Fitting a nanobody to a bacterial iron-sulfur protein

A cysteine in a glycine-rich loop marks this site on a bacterial (2Fe-2S)-binding protein, beside a helix ending in valine and methionine. The binder is a nanobody, numbered sequentially along its chain, as is the target. Every structure here is a model, and every verdict on binding is a prediction drawn from it, not a measurement.

Target: MFKVKFSNTGDTAEVEEGSEMIDATRDKGWPIAYGCEDGMCGTCIVKVNEGMENLPEMSEQESQTLEVMGMNDGQHRLACQCKVNGDVTIEGM

Starting nanobody: DVQLQESGGGLVQAGGSLRLSCAASGSIHHLDVLGWWRQAPGKEREFVARIMLYHNILLADSVKGRFTISIDSAENTLALQMNRLKPEDTAVYYCFATNSGLYWGQGTQVTVSS

A model of the two together, with the target as the first chain:
């Protein structure tokens, strides 16, 4: 079990290894938008405050989408593209 | 397929204002993120602004306080209001939008003379 912390409120979700981050945020009702869920639209963007190393390597598609949005700074991910493989702390936009 | 077309570019003196518009071929409400990039001659393209979910706005630091991005649902357009323009704002401005695809306009020239 891994912990996903939402730093905006301090709330946490406990998830199994490989759980989709967007499912955890949606199940908890955290205000993270989820549009296309395929990494194209960019609406599920989060800042990763801790635990970036516990998320999969960013694909070229995710990287391109973040770049277009002005947010490809090494601190942001698309929640729909992240499987949780360790503890992580995220911040909603 | 969404087609985007910019308008409103032109020549303006430093300190002046311009308003760019970006028209979308389908309903703009079917787009998730909309925004602007620019490219000056001999420079890399540069992020200017985006609006997400009709209210989540990010502006580049170089334009904060001077530029405003908005959606006009009645006109089915994305707008960029540019105030207190500087010569370094001279560039071709491109609008973009996303949903399950990424779409770009063809660009509009903005020239700010000193």
């Amino acid at each position: 079990m891994f912990k996903v912390k939402f730093s905006n409120t301090g709330d946490t979700a406990e998830v199994e290894e490989g759980s989709e981050m967007i499912d955890a945020t949606r199940d908890k009702g955290w205000p993270i938008a989820y549009g296309c869920e395929d990494g194209m639209c960019g609406t599920c963007i989060v800042k990763v405050n801790e635990g970036m190393e516990n998320l999969p390597e960013m694909s070229e598609q995710e990287s391109q989408t973040l770049e277009v949005m002005g947010m490809n700074d090494g601190q942001h991910r698309l929640a729909c593209q992240c499987k949780v493989n360790g503890d992580v702390t995220i911040e909603g936009m | 397929d969404v087609q985007l077309q910019e308008s409103g570019g032109g020549l303006v003196q430093a300190g002046g204002s311009l308003r760019l518009s970006c028209a979308a071929s389908g309903s703009i409400h079917h787009l998730d993120v909309l925004g602007w990039w620019r490219q000056a001659p001999g420079k890399e393209r540069e992020f200017v602004a985006r609006i997400m979910l009709y209210h989540n706005i990010l502006l580049a630091d170089s334009v904060k306080g001077r530029f405003t991005i908005s959606i006009d649902s009645a006109e089915n357009t994305l707008a960029l209001q540019m105030n207190r323009l500087k010569p370094e704002d001279t560039a071709v401005y491109y609008c973009f939008a996303t949903n399950s695809g990424l779409y770009w306009g063809q660009g509009t020239q903005v020239t700010v003379s000193s």

The cysteine is target C41, which the binder meets with CDR1 and CDR3, while framework residues cover target V68. Each mutant is built from the best design so far, called the reference, and compared with it. Swaps always name binder residues.

Problem: What does D32H do in CDR1?

Solution: The calculation has no real preference, so the reference stays. Histidine keeps aspartate's contacts with target C41 and T43 and adds G35, but binder M52 loses T43, perhaps offsetting the gain.

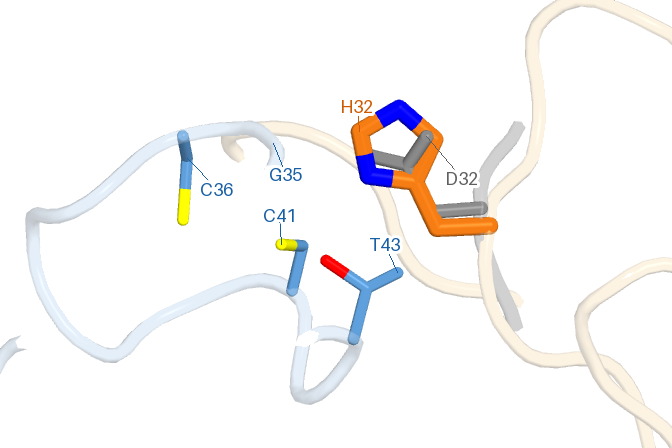
D32H near target G35, C41 and T43, with the old side chain gray, the new one orange and the target blue. Dashes in these pictures mark polar contacts in a single prediction; the description keeps to bonds found in a majority of the models.

Problem: How does V33H/L58Y, in CDR1 and CDR2, fare?

Solution: It is strongly disfavored. V33 lay against target M69, and L58 against G70 and M71. The mutant cannot be placed reliably, possibly because the rings crowd these spots.

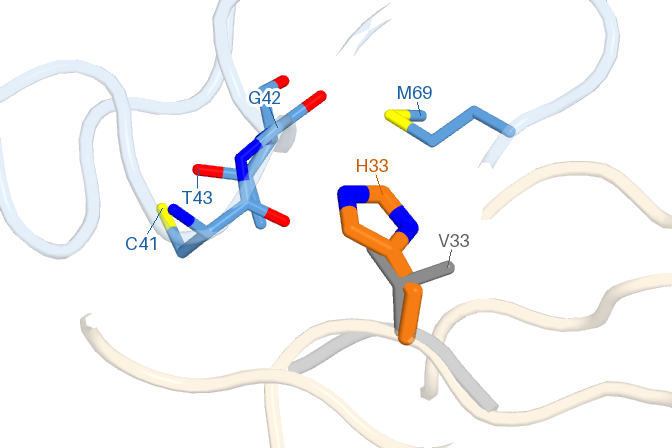
V33H, overlaid on the earlier pose, near target C41, T43 and M69.

Problem: What follows from N56F in CDR2?

Solution: The calculation favors it, making it the reference. Asparagine only grazed target M93, whereas phenylalanine rests against it, plausibly a better match for a nonpolar side chain. Binder M52 also reaches M93, and R50 gains a hydrogen bond to the target M69 backbone.

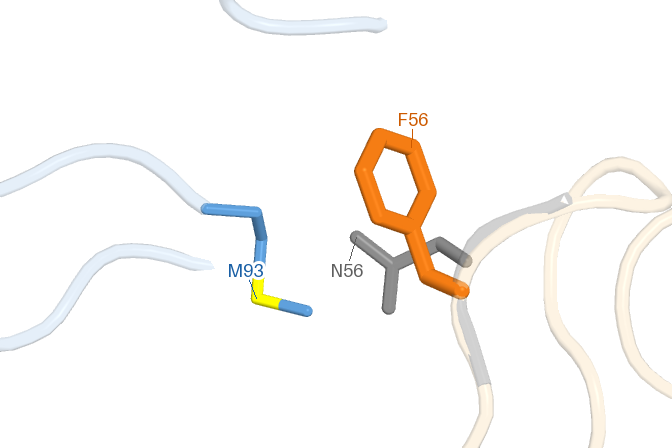
N56F beside target M93.

Problem: What about D32H/R50T/S100F, one swap in each CDR?

Solution: This mutant is favored and becomes the reference. D32 leaned on target T43; H32 hydrogen-bonds to it and touches C41. T50 keeps arginine's bond to the M69 backbone, and F100 covers C36, which serine only brushed. Binder M52 and L53 give up some contacts. No single swap can claim the gain.

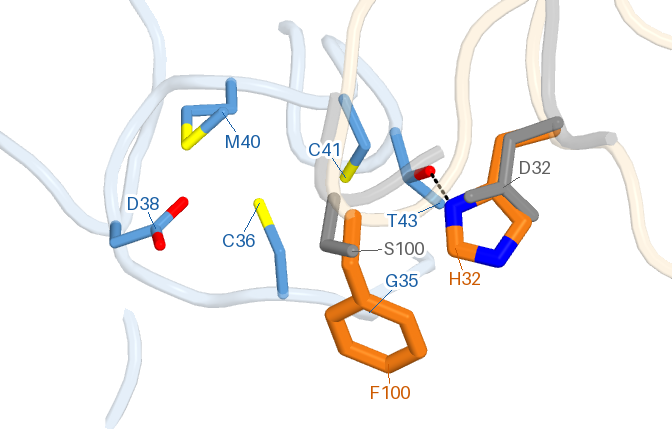
D32H and S100F near target C36, M40, C41 and T43.

Problem: Where does N99L/L102V in CDR3 lead?

Solution: It is favored, and both swaps carry forward. Position 99 still only skims target C36 and C41, and V102 sits on V68 as leucine did. The contacts do not explain the improvement.

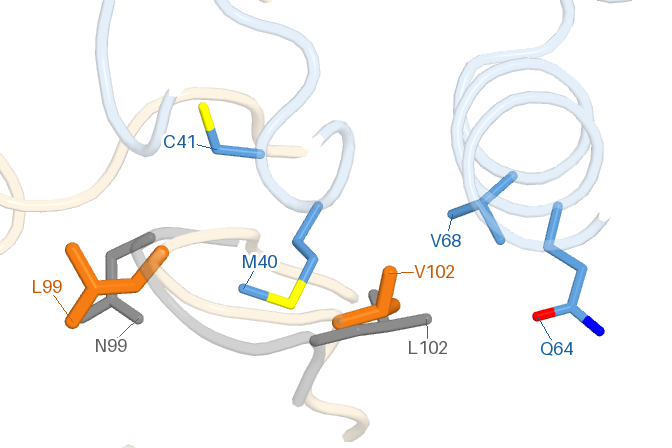
N99L and L102V near target M40, C41 and V68.

Problem: How does F56Y/G101T, in CDR2 and CDR3, compare?

Solution: The calculation disfavors it. Tyrosine keeps target M93 but trades I45 for M71, while threonine, like glycine, hardly meets M40. Binder H32 loses C41 and V33 loses G42, so a looser hold on the cysteine loop may contribute.

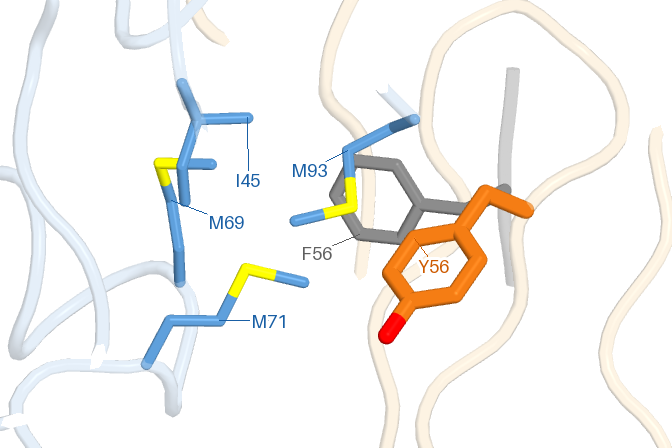
F56Y among target I45, M71 and M93.

Problem: What happens with H32T/V33T/L99V, in CDR1 and CDR3?

Solution: It is heavily disfavored. T32 still touches target C41 and T43 but lacks histidine's hydrogen bond. T33 keeps M69 and trades contact with G42 for a bond to the C41 backbone, while position 99 stays peripheral. The lost bond, or a hydroxyl beside nonpolar M69, could be costly.

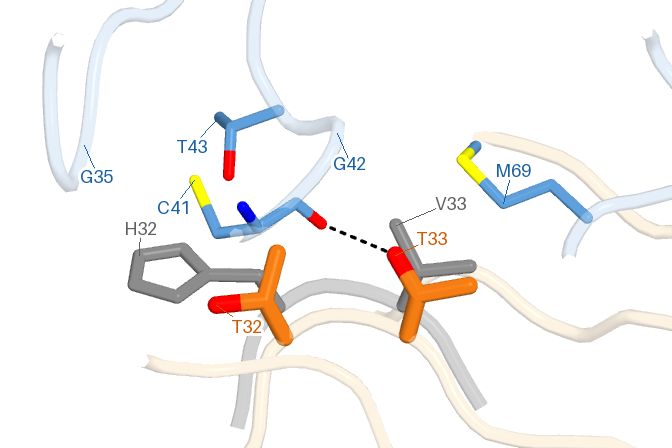
H32T and V33T near target C41, T43 and M69.

Problem: And T50R/F56N/G101R, in CDR2 and CDR3?

Solution: The calculation disfavors this by a wide margin. R50 lacks threonine's bond to the target M69 backbone. N56 bonds to the M93 backbone but gives up the ring's packing on I45 and M93, and R101 remains marginal to M40. Undoing N56F probably accounts for part of the drop.

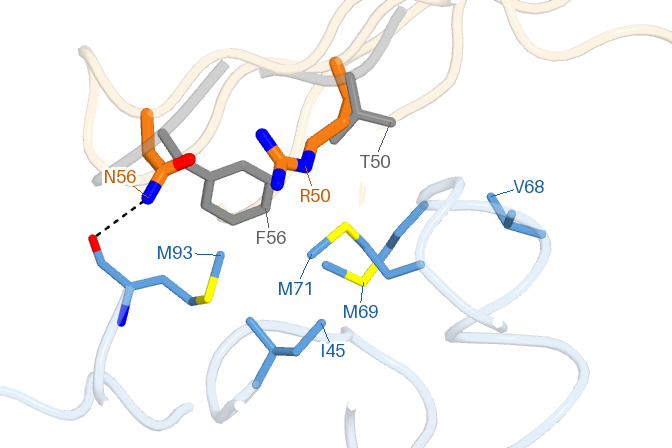
T50R and F56N near target I45, M69 and M93.

Problem: What does T98V do in CDR3?

Solution: It is disfavored. Valine has threonine's shape and still meets target C41, but has no hydroxyl to bond with its backbone. Binder H32 also loses C41 and its bond to T43, despite a new backbone bond between binder G101 and target M40. The hydroxyl appears to hold this region in register.

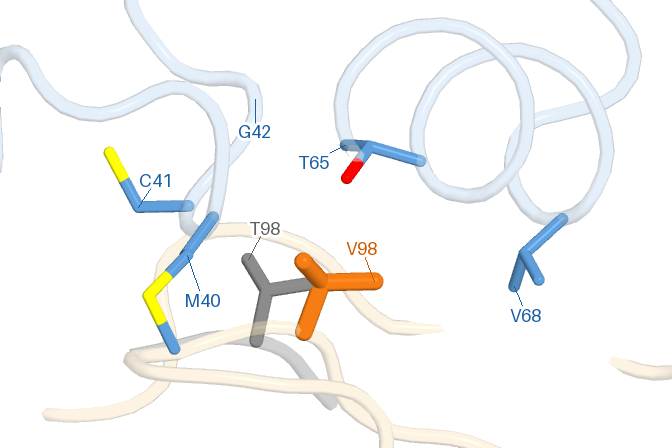
T98V near target M40, C41 and G42.

Problem: How does T50R/M52F/T98V, in CDR2 and CDR3, turn out?

Solution: It is strongly disfavored, with no trustworthy binding mode. T50 and T98 bonded to the target backbone at M69 and C41, and M52 rested on T43. T98V was already costly alone; added bulk in CDR2 may compound it.

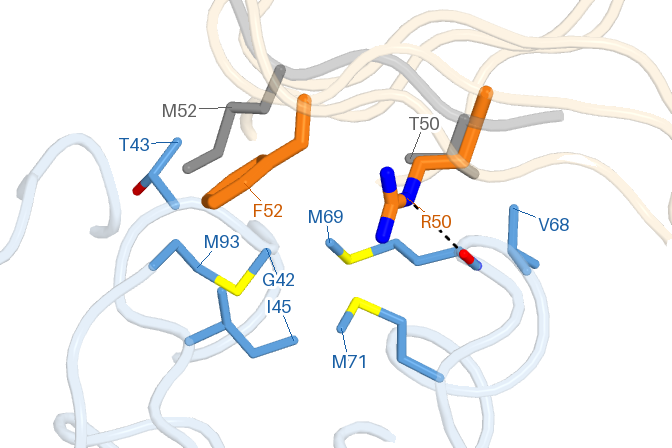
T50R and M52F near target T43, I45 and M69.

Problem: What comes of F56L/F96L/T98N, in CDR2 and CDR3?

Solution: The calculation sharply disfavors it and finds no dependable pose. The swaps remove the rings on target I45, M93 and V68, along with the hydroxyl bonded to C41. Leucine may cover too little surface, but the effects cannot be separated.

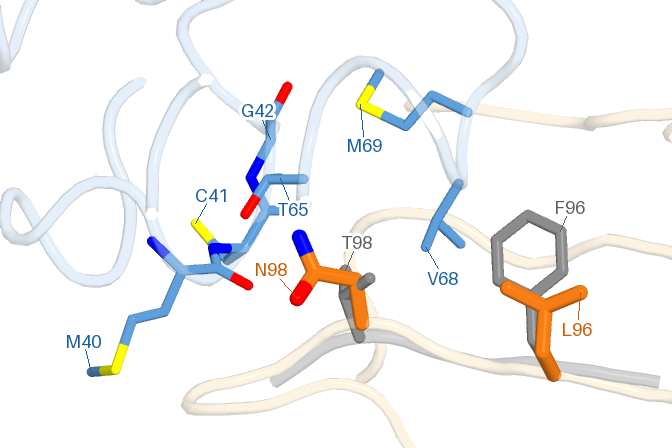
F96L and T98N, overlaid on the earlier pose, near target C41 and V68.

Problem: Where does L58N/L99Y/G101I, in CDR2 and CDR3, stand?

Solution: It is disfavored. N58 keeps target M71 and replaces leucine's packing on G70 with backbone bonds to M69 and G70. I101 now presses on M40, Y99 stays peripheral, and binder V102 loses V68. The new bonds may not repay the lost nonpolar contact.

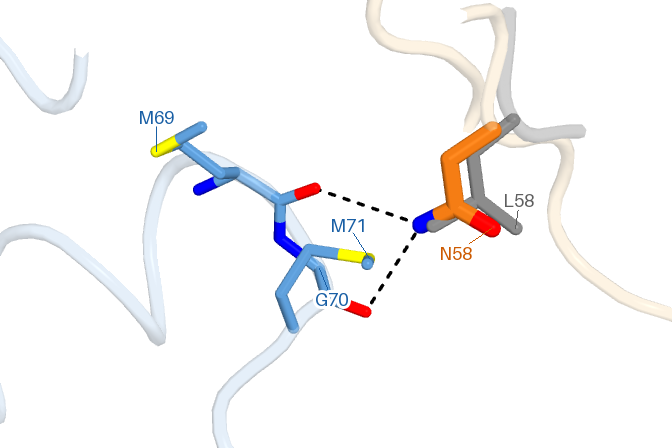
L58N beside target M69, G70 and M71.

Problem: What does F100V/G101L/V102R do to CDR3?

Solution: The calculation disfavors it. V100 loses the ring's contact with target C36, and L101 gains M40. R102 leaves V68 to lie on M40 and hydrogen-bond to Q64 and T65. Covering C36 and V68 seems worth more than these additions.

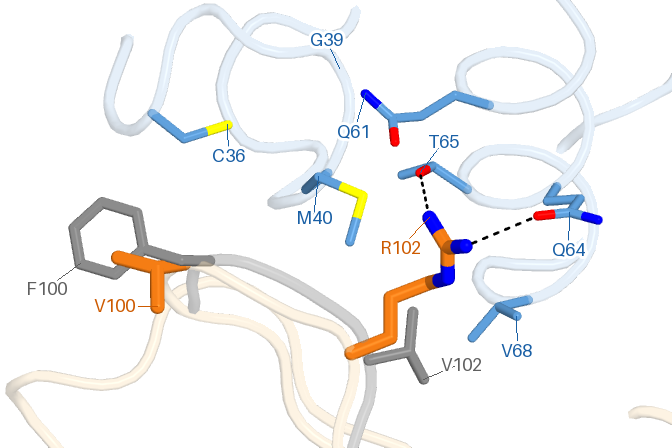
F100V and V102R near target C36, M40, Q64, T65 and V68.

Problem: What is the effect of H32D in CDR1?

Solution: It is strongly disfavored. Histidine touched target C41 and bonded to T43; aspartate finds no stable partner, the pose moves, and binder V33 loses G42. Since D32H was neutral in the starting design, histidine's value apparently depends on the other swaps adopted since.

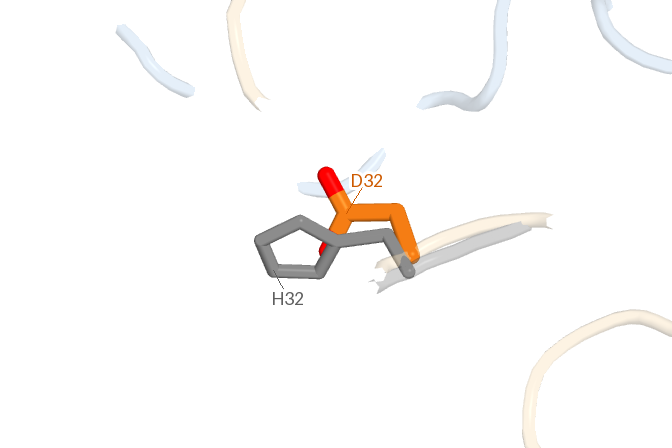
H32D, with the old binder overlaid on the new pose and no target residue near enough to draw.

Problem: How is F56W/G101A, in CDR2 and CDR3, judged?

Solution: It is disfavored. Tryptophan adds target M69 and M71 to I45 and M93, alanine stays marginal to M40, and binder H32 loses its packing on T43. A broader footprint here may come at a cost elsewhere.

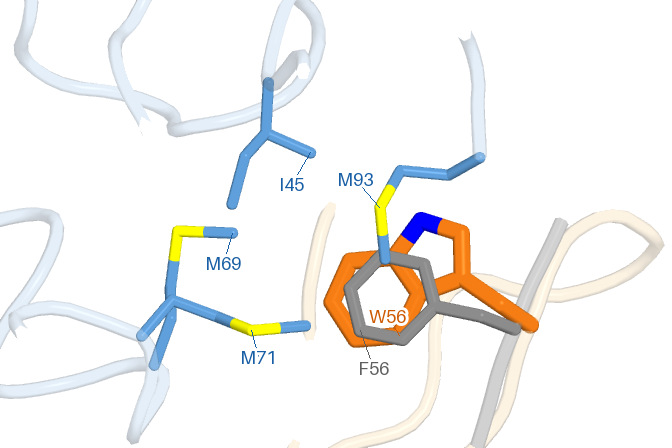
F56W among target I45, M69, M71 and M93.

Problem: What about F96H/F100Y/G101R in CDR3?

Solution: The calculation heavily disfavors it, and no convincing pose emerges. F96 covered target V68, F100 covered C36, and G101 skimmed M40. Each swap adds polarity, which may suit these nonpolar partners poorly.

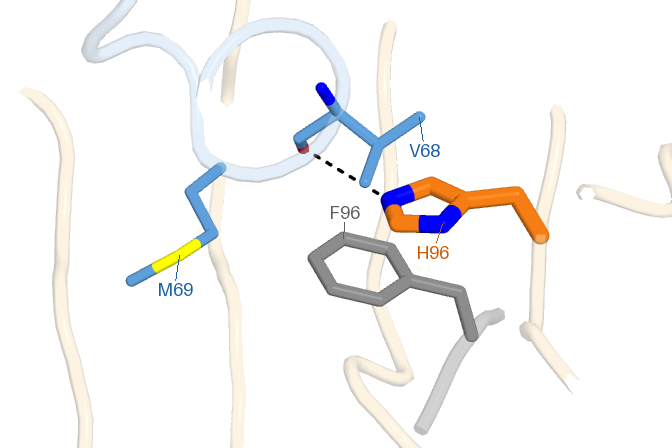
F96H near target V68 and M69.

Problem: How does F56W/F100V, in CDR2 and CDR3, fare?

Solution: It is disfavored. Tryptophan keeps target M93 but moves from I45 to M71, leaving I45 to binder M52. Valine loses C36 and only brushes M40. Both swaps appeared in other disfavored mutants, but neither is tested alone.

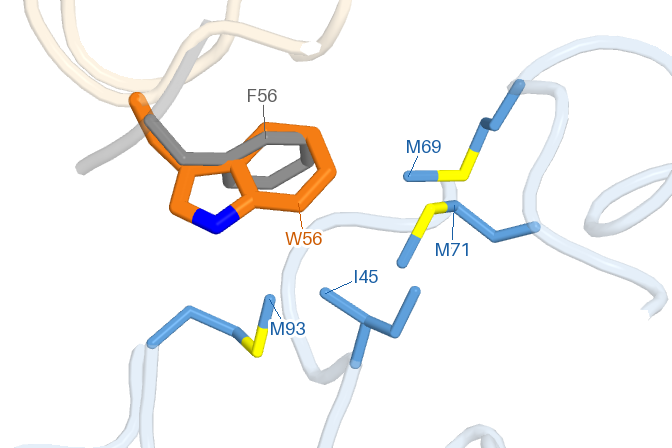
F56W near target I45, M71 and M93.

The best design overall carries D32H/R50T/N56F/N99L/S100F/L102V. The calculation strongly favors it over the start, with moderate confidence in its predicted interface.

Final nanobody: DVQLQESGGGLVQAGGSLRLSCAASGSIHHLHVLGWWRQAPGKEREFVATIMLYHFILLADSVKGRFTISIDSAENTLALQMNRLKPEDTAVYYCFATLFGVYWGQGTQVTVSS

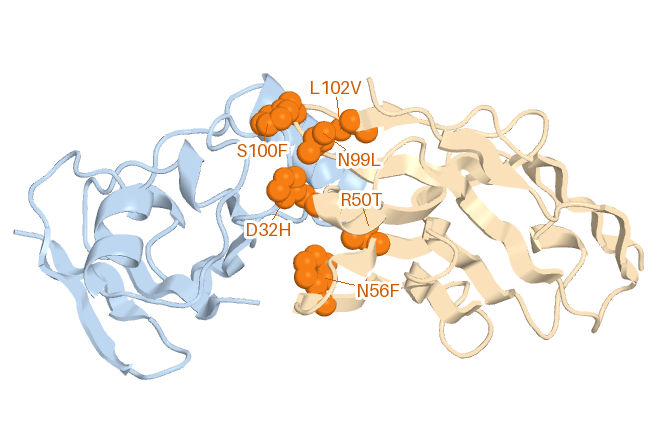
The final complex, with the target pale blue, the binder pale orange and the changed side chains as orange spheres.

For this target, the predictions favor nonpolar cover secured by a few well-placed hydrogen bonds. At the cysteine loop, they favor binder H32 bonded to target T43, T98 bonded to the C41 backbone, and F100 over C36. At the helix, binder W37, F96, V102 and W104 surround target V68, with W37 also bonding to its backbone. Binder V33, F47 and L58 cover the target's M69 to M71 stretch, and the small hydroxyl-bearing T50 bonds to the M69 backbone. Binder position 56 does best with phenylalanine against target I45 and M93.

Single swaps argue most directly against valine at binder position 98, asparagine at 56 and, once the other swaps are in place, aspartate at 32. More tentatively, since these changes came in combinations, the predictions discourage polar residues at 33 and 58, larger rings at 56, and replacing F96, F100 or G101.